The starting design was a nanobody of 119 residues, set against a Klebsiella glycosyltransferase family 2 protein. All structures and binding outcomes described here came from a model, and none was measured.

Target sequence: MCKVSVIVPVYNVEKYLPECIDSLLKQTFEDVEFIFVNDGSTDLSSNILEKYKELDQRIIIINKTNGGVVTTRPIGLKSATGQYIMFLDSDDTLPPNAIETMYSLANSNNCERLC

Starting nanobody: QVQLQESGGGLVQAGGSLRLSCAASGITGRITAMAWYRQTPGKQRERIAIIYIADITFYVDSVKGRFTISRDDAKNTMYLQMNSLIPEDTAVYYCNLDAREGRRGGAFWGRGTQVTVSS

Predicted structure:
Amino acid sequence: MCKVSVIVPVYNVEKYLPECIDSLLKQTFEDVEFIFVNDGSTDLSSNILEKYKELDQRIIIINKTNGGVVTTRPIGLKSATGQYIMFLDSDDTLPPNAIETMYSLANSNNCERLC
Amino acid sequence: QVQLQESGGGLVQAGGSLRLSCAASGITGRITAMAWYRQTPGKQRERIAIIYIADITFYVDSVKGRFTISRDDAKNTMYLQMNSLIPEDTAVYYCNLDAREGRRGGAFWGRGTQVTVSS
Repeated sequence: MCKVSVIVPVYNVEKYLPECIDSLLKQTFEDVEFIFVNDGSTDLSSNILEKYKELDQRIIIINKTNGGVVTTRPIGLKSATGQYIMFLDSDDTLPPNAIETMYSLANSNNCERLC
Repeated sequence: QVQLQESGGGLVQAGGSLRLSCAASGITGRITAMAWYRQTPGKQRERIAIIYIADITFYVDSVKGRFTISRDDAKNTMYLQMNSLIPEDTAVYYCNLDAREGRRGGAFWGRGTQVTVSS
């Protein structure tokens, strides 16, 4: 059980995914799980995810057949155990204090969903 | 303007080694990936090695165990150490670099360096 689940849809993003993952592993907030839902990628995306999982056990990889983001987010949500949920696009990054800041704001306002 | 300069190619006997270098200048933003490609006449350019941030690397099967890609961030230089060379490694070798600033990104190519492996 963790405080925050970050759900990241992944499809053919080998060029962007390492920077995305690196930004998540460098977060100041530690009580977090990172759920990557691999939507049937055909590039090195899946291989990159596996290498990062060897480095950090907070990474959770879910592989599915390609169905687009509409099918990908529900699968991530079903797996999530965090008190709060956060989505991140795999071609985006987070500043180091982003999760800590959002958790503090959500927890003080009793909000159950993070943007 | 981004410029990629390959060096280290040439003629070598089978079983020998070469070290290719790719020096990058004019980079704005963050380098997300660097790769080596090779091309023989009449064939498509093939990516043979790639290195991402955190030194995560991948190789095609034909070079795995013989070639090593690496980078020196202080010099903005990527390397390809090529060991146990065989005549089938004869090709023009190109360095390739992906860089981005925010969500804007681009791929850049060197002019290539010839590697010839004699039997």

Residues are numbered sequentially along each chain, without an antibody numbering scheme.

The binder's CDR2 lay across a helical surface of the target. Its Tyr52 met Glu14, Pro18, Leu44 and Ile48, while Ile53 covered Pro18, Glu19 and Asp22. Ile56 rested on Lys51 and the target's own Tyr52, and Phe58 on Leu44, Asn47, Ile48 and Lys51. In CDR1, Arg30 leaned on the target's Glu19. Salt bridges ran from framework Arg47 to Glu14, and from CDR3 residues Asp98 to Lys15, Arg100 to Glu19, and Arg103 to Asp91 and Asp92.

Each candidate carried substitutions in the binder and was compared with the working design, the best found up to that point.

## Candidate 1: positions 52 and 105

Tyr52Phe and Gly105Ser rendered the binder stickier toward the target in the prediction, and both were carried forward. Phe52 gave up the hydrogen bond to the target's Glu14 but kept the ring's packing, including that on nonpolar Pro18, Leu44 and Ile48. In CDR3, Ser105 hydrogen-bonded to the target's Tyr16, where glycine had made no lasting contact. Either change could have supplied the gain.

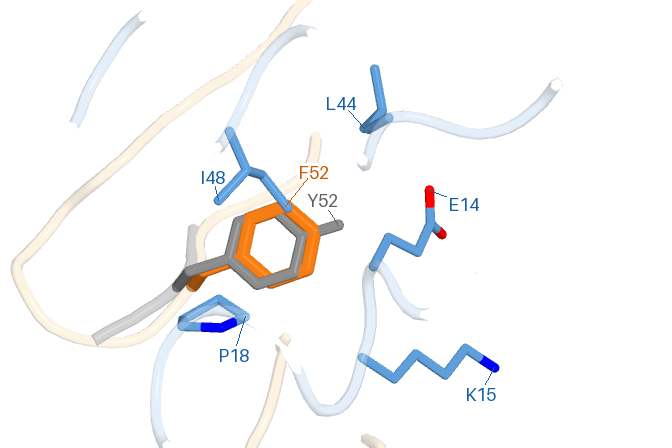
Tyr52Phe, with the old side chain gray, the new one orange, and target Glu14, Lys15, Pro18, Leu44 and Ile48 blue. Each close-up shows one of several predicted models, with close polar atoms joined by dashes; the text follows the consensus of the predictions, so the two can differ.

## Candidate 2: positions 50, 56 and 100

With Ile50Asn, Ile56Gln and Arg100His, the binder was predicted to bind far more weakly than the working design. The model could not place it reliably. Ile50 had only grazed the target's Leu44, but Ile56 had packed on the target's Tyr52, and Arg100 had reached Tyr16 and the backbone of Asp91. Histidine, shorter and mostly uncharged, was probably a poor replacement for that reach.

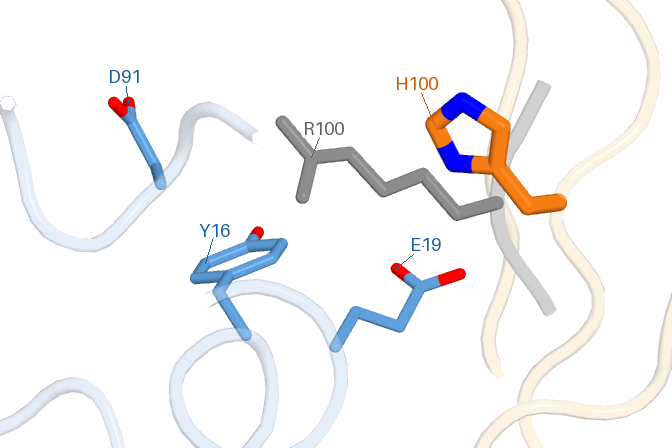
Arg100His laid onto the earlier design's pose, with target Tyr16, Glu19 and Asp91.

## Candidate 3: positions 32 and 33

Once Thr32Leu and Ala33Phe were introduced into CDR1, binding was expected to increase, and both joined the working design. Threonine had only brushed the target's Lys15, and alanine had no persistent partner. Leu32 now packed on Lys15 and Tyr16, and Phe33 on Lys15, whose hydrocarbon stem offers a surface for nonpolar groups. Ile53 also gained contact with the target's Asp22, while Phe52 left Glu14.

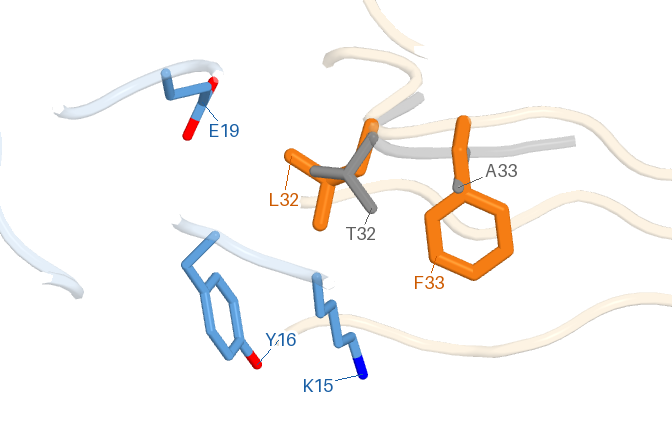
Thr32Leu and Ala33Phe beside target Lys15, Tyr16 and Glu19.

## Candidate 4: positions 56 and 100

The Ile56Trp and Arg100Phe variant was built from this working design and was predicted to be much the weaker binder. No dependable pose emerged. Phenylalanine could reproduce neither arginine's salt bridge to the target's Glu19 nor its hydrogen bond to the Asp91 backbone. Tryptophan may also have been too bulky for the place isoleucine had occupied against the target's Lys51 and Tyr52.

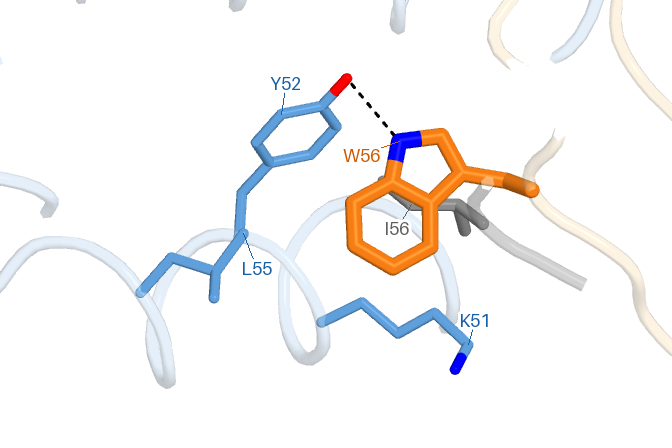
Ile56Trp beside target Lys51, Tyr52 and Leu55.

## Candidate 5: positions 33 and 52

Phe33His with Phe52Leu was strongly unfavorable for predicted binding. The binder's placement became uncertain, so only the old contacts offered clues. Phe33 had covered the target's Lys15, and Phe52 had spanned Pro18, Leu44 and Ile48. A more polar ring at the first site and a smaller side chain at the second plausibly weakened both patches.

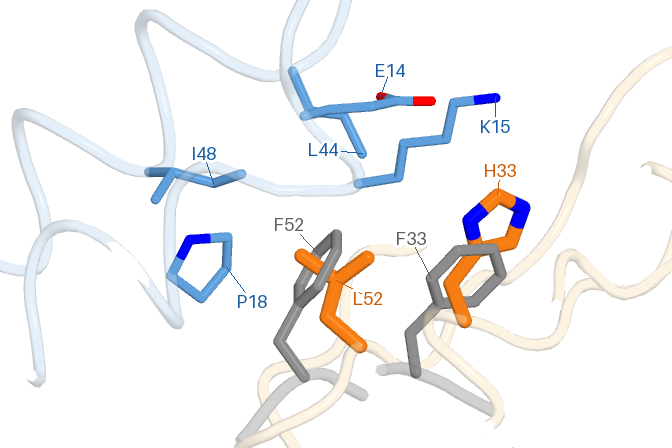
Phe52Leu and Phe33His with target Glu14, Lys15, Pro18, Leu44 and Ile48.

## Candidate 6: positions 30 and 98

Arg30Leu and Asp98Leu together hurt modelled binding severely. Both leucines still touched the same target residues, Glu19 and Lys15 respectively, but each had replaced a salt bridge with simple packing. Nonpolar contact apparently did not compensate for taking partners away from these charged groups.

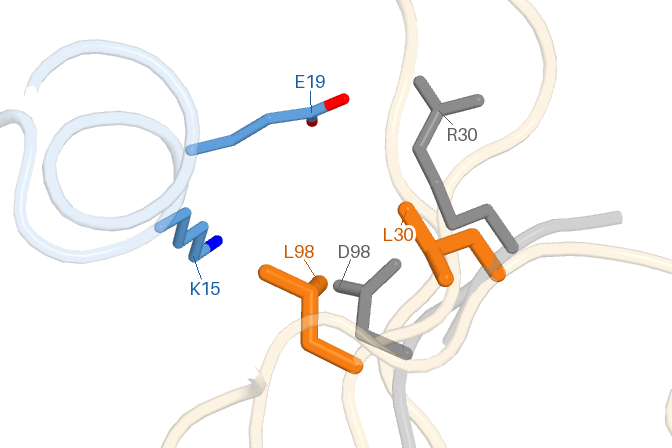
Asp98Leu and Arg30Leu with target Lys15 and Glu19.

## Candidate 7: positions 30, 32 and 52

Arg30Gly, Leu32Pro and Phe52Trp left the binder less sticky in the prediction. Glycine forfeited the salt bridge to the target's Glu19, and proline kept Tyr16 but lost Lys15. Trp52 retained its nonpolar partners, reached Lys15 and hydrogen-bonded to the Glu14 backbone, while the binder's Asp98 gained a bond to Tyr16. However, Ile53 left the target's Pro18 and Asp22, and Phe58 left Ile48, perhaps because the larger ring displaced its neighbors.

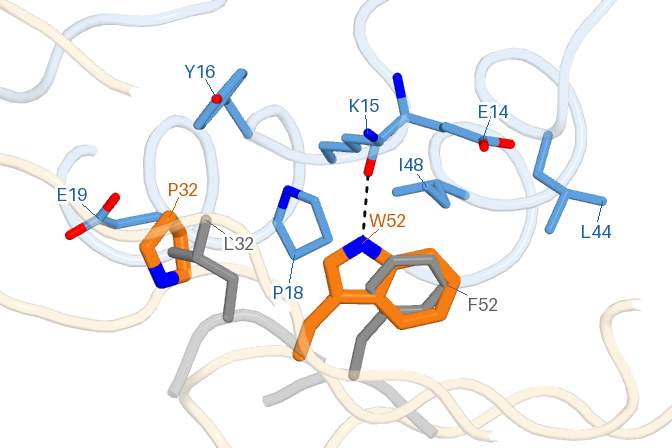
Phe52Trp and Leu32Pro with target Glu14, Lys15, Tyr16, Pro18, Glu19, Leu44 and Ile48.

## Candidate 8: positions 58 and 100

A binder carrying Phe58Tyr and Arg100Tyr was computed to bind far more weakly than the working design. It had no convincing pose. Position 58 added only a hydroxyl to the ring that had lain on the target's Leu44, Asn47, Ile48 and Lys51. Position 100 lost the positive charge that had paired with Glu19, the larger chemical change, though the two effects could not be separated.

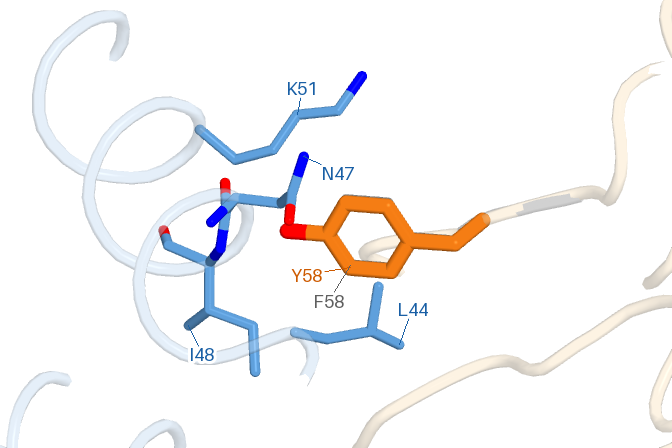
Phe58Tyr laid onto the earlier design's pose, with target Leu44, Asn47, Ile48 and Lys51.

## Candidate 9: positions 52 and 105

With Phe52Leu and Ser105Val in place, binding was expected to fall steeply. The model settled on no trustworthy arrangement. In the working design, Ser105 had hydrogen-bonded to the target's Lys15 and Tyr16, which valine's side chain cannot do. Leucine also offered less surface than Phe52 to the target's Pro18, Leu44 and Ile48.

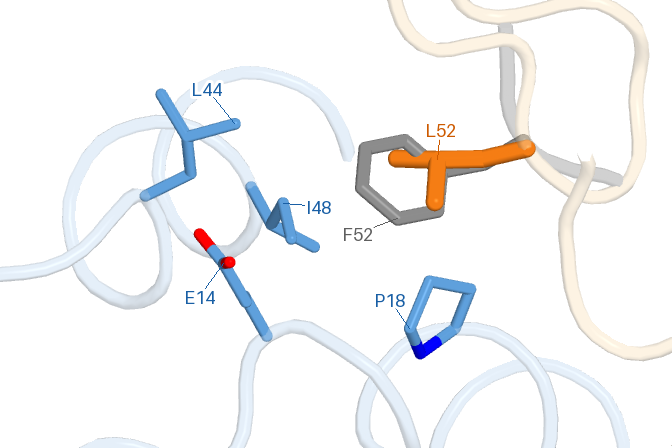
Phe52Leu beside target Glu14, Pro18, Leu44 and Ile48.

## Candidate 10: positions 58 and 105

The Phe58Ile and Ser105Ile variant was by far the weaker binder in the prediction. Ile58 held the target's Leu44 and Asn47 but no longer reached Ile48 or Lys51. Ile105 exchanged serine's hydrogen bonds for packing on Tyr16. The losses spread: the binder's Leu32 and Arg100 stopped packing on Tyr16, and Phe52 on Leu44, suggesting a generally looser fit.

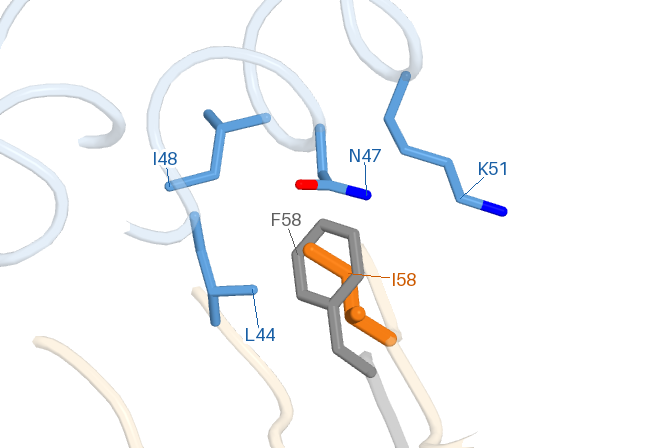
Phe58Ile beside target Leu44, Asn47, Ile48 and Lys51.

## Candidate 11: positions 52, 58 and 100

Phe52Tyr, Phe58Met and Arg100His were highly unfavorable for computed binding. The complex could not be modelled with confidence. Tyrosine at binder position 52 had been compatible with the starting pose, so suspicion fell more on the other changes. Methionine removed the flat ring from the target's Leu44 and Ile48, and histidine probably could not link Glu19 and Asp91 as arginine had.

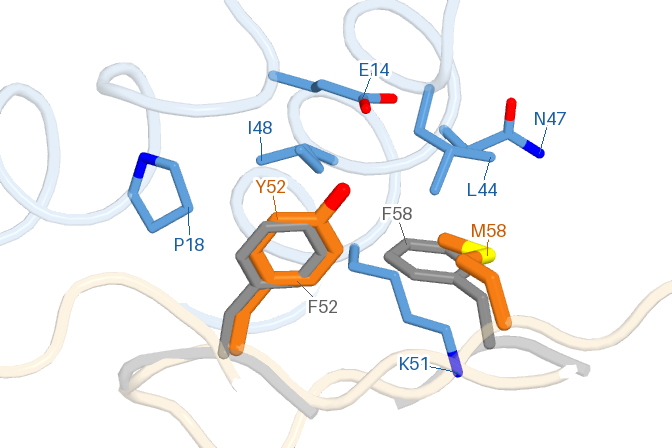
Phe58Met and Phe52Tyr with target Glu14, Pro18, Leu44, Asn47, Ile48 and Lys51.

## Candidate 12: positions 32 and 56

Leu32Phe and Ile56Leu did great harm to predicted binding. Locally, little seemed amiss: Phe32 kept the target's Lys15 and Tyr16, and Leu56 added Ile48 to the target's Lys51 and Tyr52. Yet the binder shifted, with Ile53 leaving Pro18 and Asp22, and Arg100 no longer packing on Tyr16. Side-chain shape evidently mattered even when hydrophobic character was conserved.

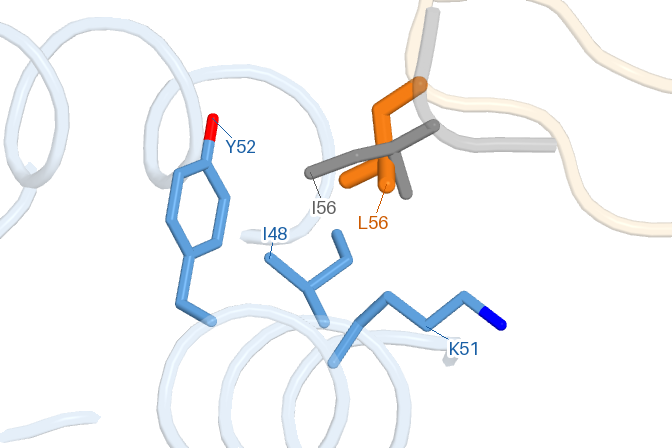
Ile56Leu beside target Ile48, Lys51 and Tyr52.

## Candidate 13: positions 52, 53 and 56

Phe52Tyr, Ile53Val and Ile56Asp made the modelled binder much less sticky. Its position on the target was unresolved. Valine shortened the side chain that had covered the target's Pro18, Glu19 and Asp22. Aspartate put a charge where isoleucine had packed on the target's Lys51 and Tyr52, and any attraction to that lysine seemingly failed to offset the combined changes.

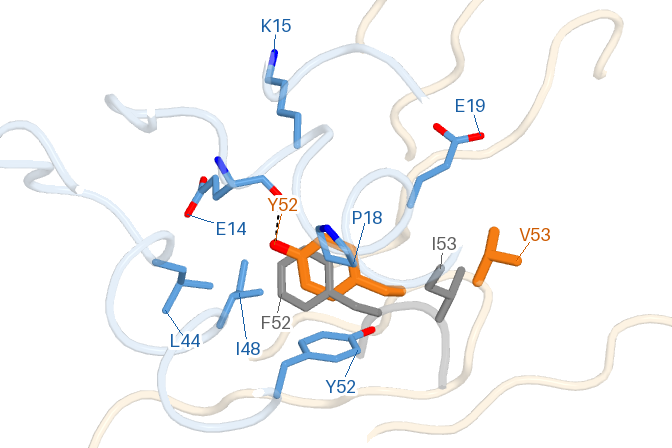
Phe52Tyr and Ile53Val with target Glu14, Lys15, Pro18, Glu19, Leu44, Ile48 and Tyr52.

## Candidate 14: positions 50 and 53

With Ile50Asn and Ile53Arg, the binder was predicted to hold the target far more weakly. Position 50 remained at the margin of the target's Leu44. Arg53 formed a salt bridge with Asp22 but abandoned isoleucine's packing on Pro18, Glu19 and Asp22, and the binder's Ile56 lost Lys51. The new ion pair may have been a poor trade for that close fit.

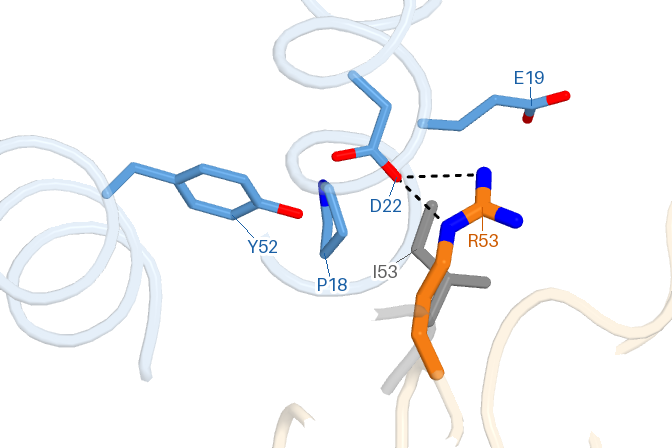
Ile53Arg beside target Pro18, Glu19, Asp22 and Tyr52.

## Candidate 15: positions 50 and 100

Once Ile50Val and Arg100Asn were made, binding was expected to decrease. Valine, like isoleucine, scarcely met the target's Leu44, whereas Asn100 lost arginine's hold on Tyr16, Glu19 and Asp91, making it the likelier cause. Elsewhere, the binder's Arg30 and Phe52 gained packing on Glu19 and Glu14 respectively, but Ile53 left Asp22 and Ser105 lost its bond to Tyr16.

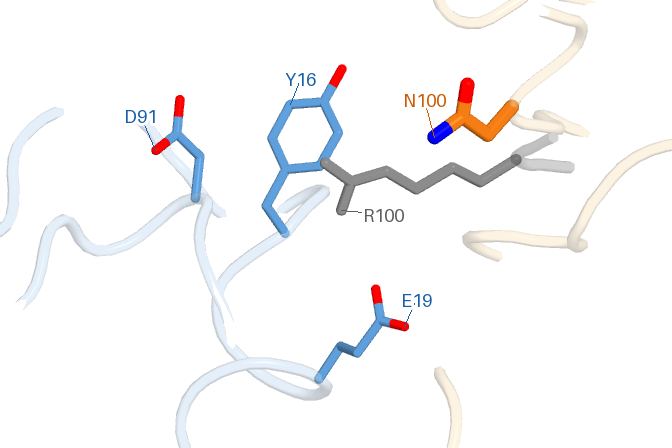
Arg100Asn beside target Tyr16, Glu19 and Asp91.

## Candidate 16: positions 56 and 58

The Ile56Arg and Phe58Leu variant was computed to be a far weaker binder than the working design. No reliable pose was found. Arginine brought a positive charge to a position that had packed on the target's Lys51, a possible source of repulsion. Leucine probably covered less of the stretch from Leu44 to Lys51 than the ring had.

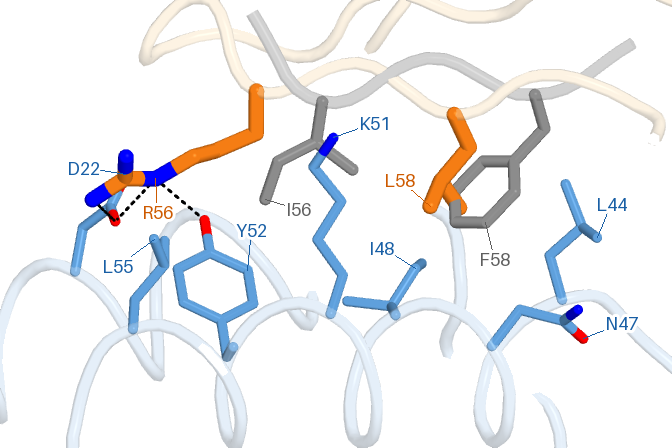
Phe58Leu and Ile56Arg with target Asp22, Leu44, Asn47, Ile48, Lys51, Tyr52 and Leu55.

## Candidate 17: positions 54, 98 and 107

Ala54Arg, Asp98Glu and Ala107Asp were favorable for predicted binding, and all three were carried forward. Alanine 54 had hardly reached the target's Tyr52, but arginine packed against it and formed a salt bridge with Asp22. Unlike Arg53 earlier, it reached that aspartate without sacrificing Ile53. Glu98 preserved the bridge to the target's Lys15 and added packing with its longer chain. Position 107 made no lasting contact before or after, and the individual contributions remained unknown.

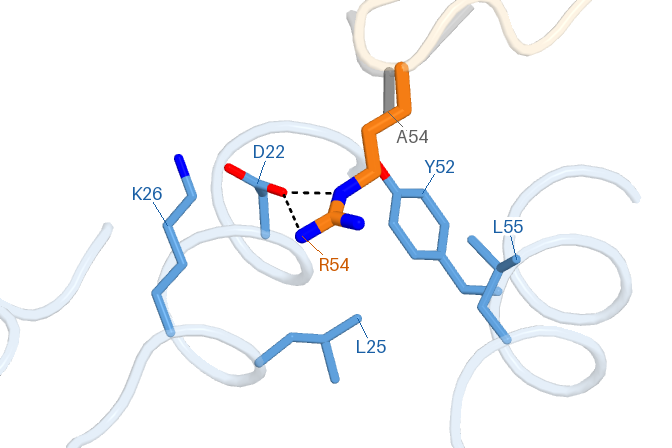
Ala54Arg beside target Asp22, Leu25, Lys26, Tyr52 and Leu55.

## Candidate 18: positions 30, 33 and 52

Arg30Thr, Phe33Asn and Phe52Leu hurt predicted binding badly. Thr30 lost the salt bridge to the target's Glu19, Asn33 only skimmed Lys15, and Leu52 kept Pro18 and Ile48 but missed Leu44. The binder's Arg100 also lost its bond to the Asp91 backbone. New packing of Leu32 on Lys15 and Arg54 on Leu25, with a backbone hydrogen bond from Ile53 to the target's Tyr52, apparently could not compensate.

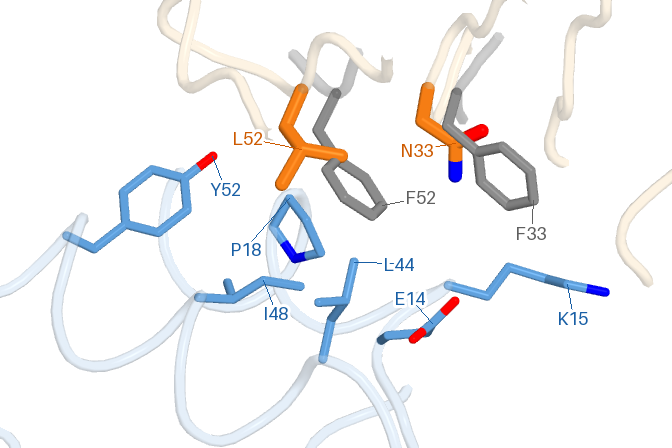
Phe52Leu and Phe33Asn with target Glu14, Lys15, Pro18, Leu44, Ile48 and Tyr52.

## The final design and the target's preferences

Candidate 17 was the best design overall, carrying Thr32Leu, Ala33Phe, Tyr52Phe, Ala54Arg, Asp98Glu, Gly105Ser and Ala107Asp. It was predicted to bind far better than the starting nanobody, and its interface was modelled with confidence.

Final nanobody: QVQLQESGGGLVQAGGSLRLSCAASGITGRILFMAWYRQTPGKQRERIAIIFIRDITFYVDSVKGRFTISRDDAKNTMYLQMNSLIPEDTAVYYCNLEAREGRRSGDFWGRGTQVTVSS

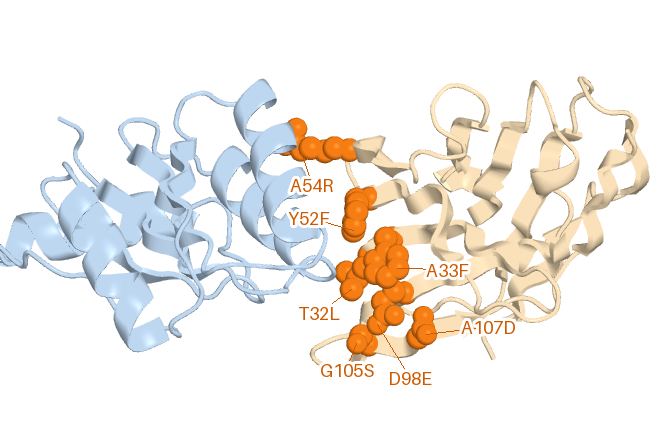
The whole final complex, with the target pale blue, the binder pale orange, and side chains that differ from the start as orange spheres.

Because substitutions always came in groups, the preferences at single positions remain inferences. The predictions favored a closely fitted nonpolar center in CDR2: Phe52 and Phe58 over the target's Pro18, Leu44 and Ile48, Ile53 against Pro18, Glu19 and Asp22, and Ile56 against the target's Lys51 and Tyr52. In CDR1, they favored Leu32 and Phe33 covering the target's Tyr16 and Lys15.

Around this center they favored complementary charges: binder Arg30 and Arg100 for Glu19, Arg54 for Asp22, the unvaried Arg47 for Glu14, and an acidic residue at 98 for Lys15. Arg100 also reached the target's Asp91 backbone, and a small hydroxyl side chain at 105 suited Tyr16.

The predictions argued against replacing Arg100, trading salt bridges or the Ser105 hydroxyl for hydrocarbon, removing the rings at binder positions 33, 52 and 58, or charging or reshaping Ile53 and Ile56. Each favored candidate added contacts from positions that had made few, while keeping the established packing and salt bridges largely intact.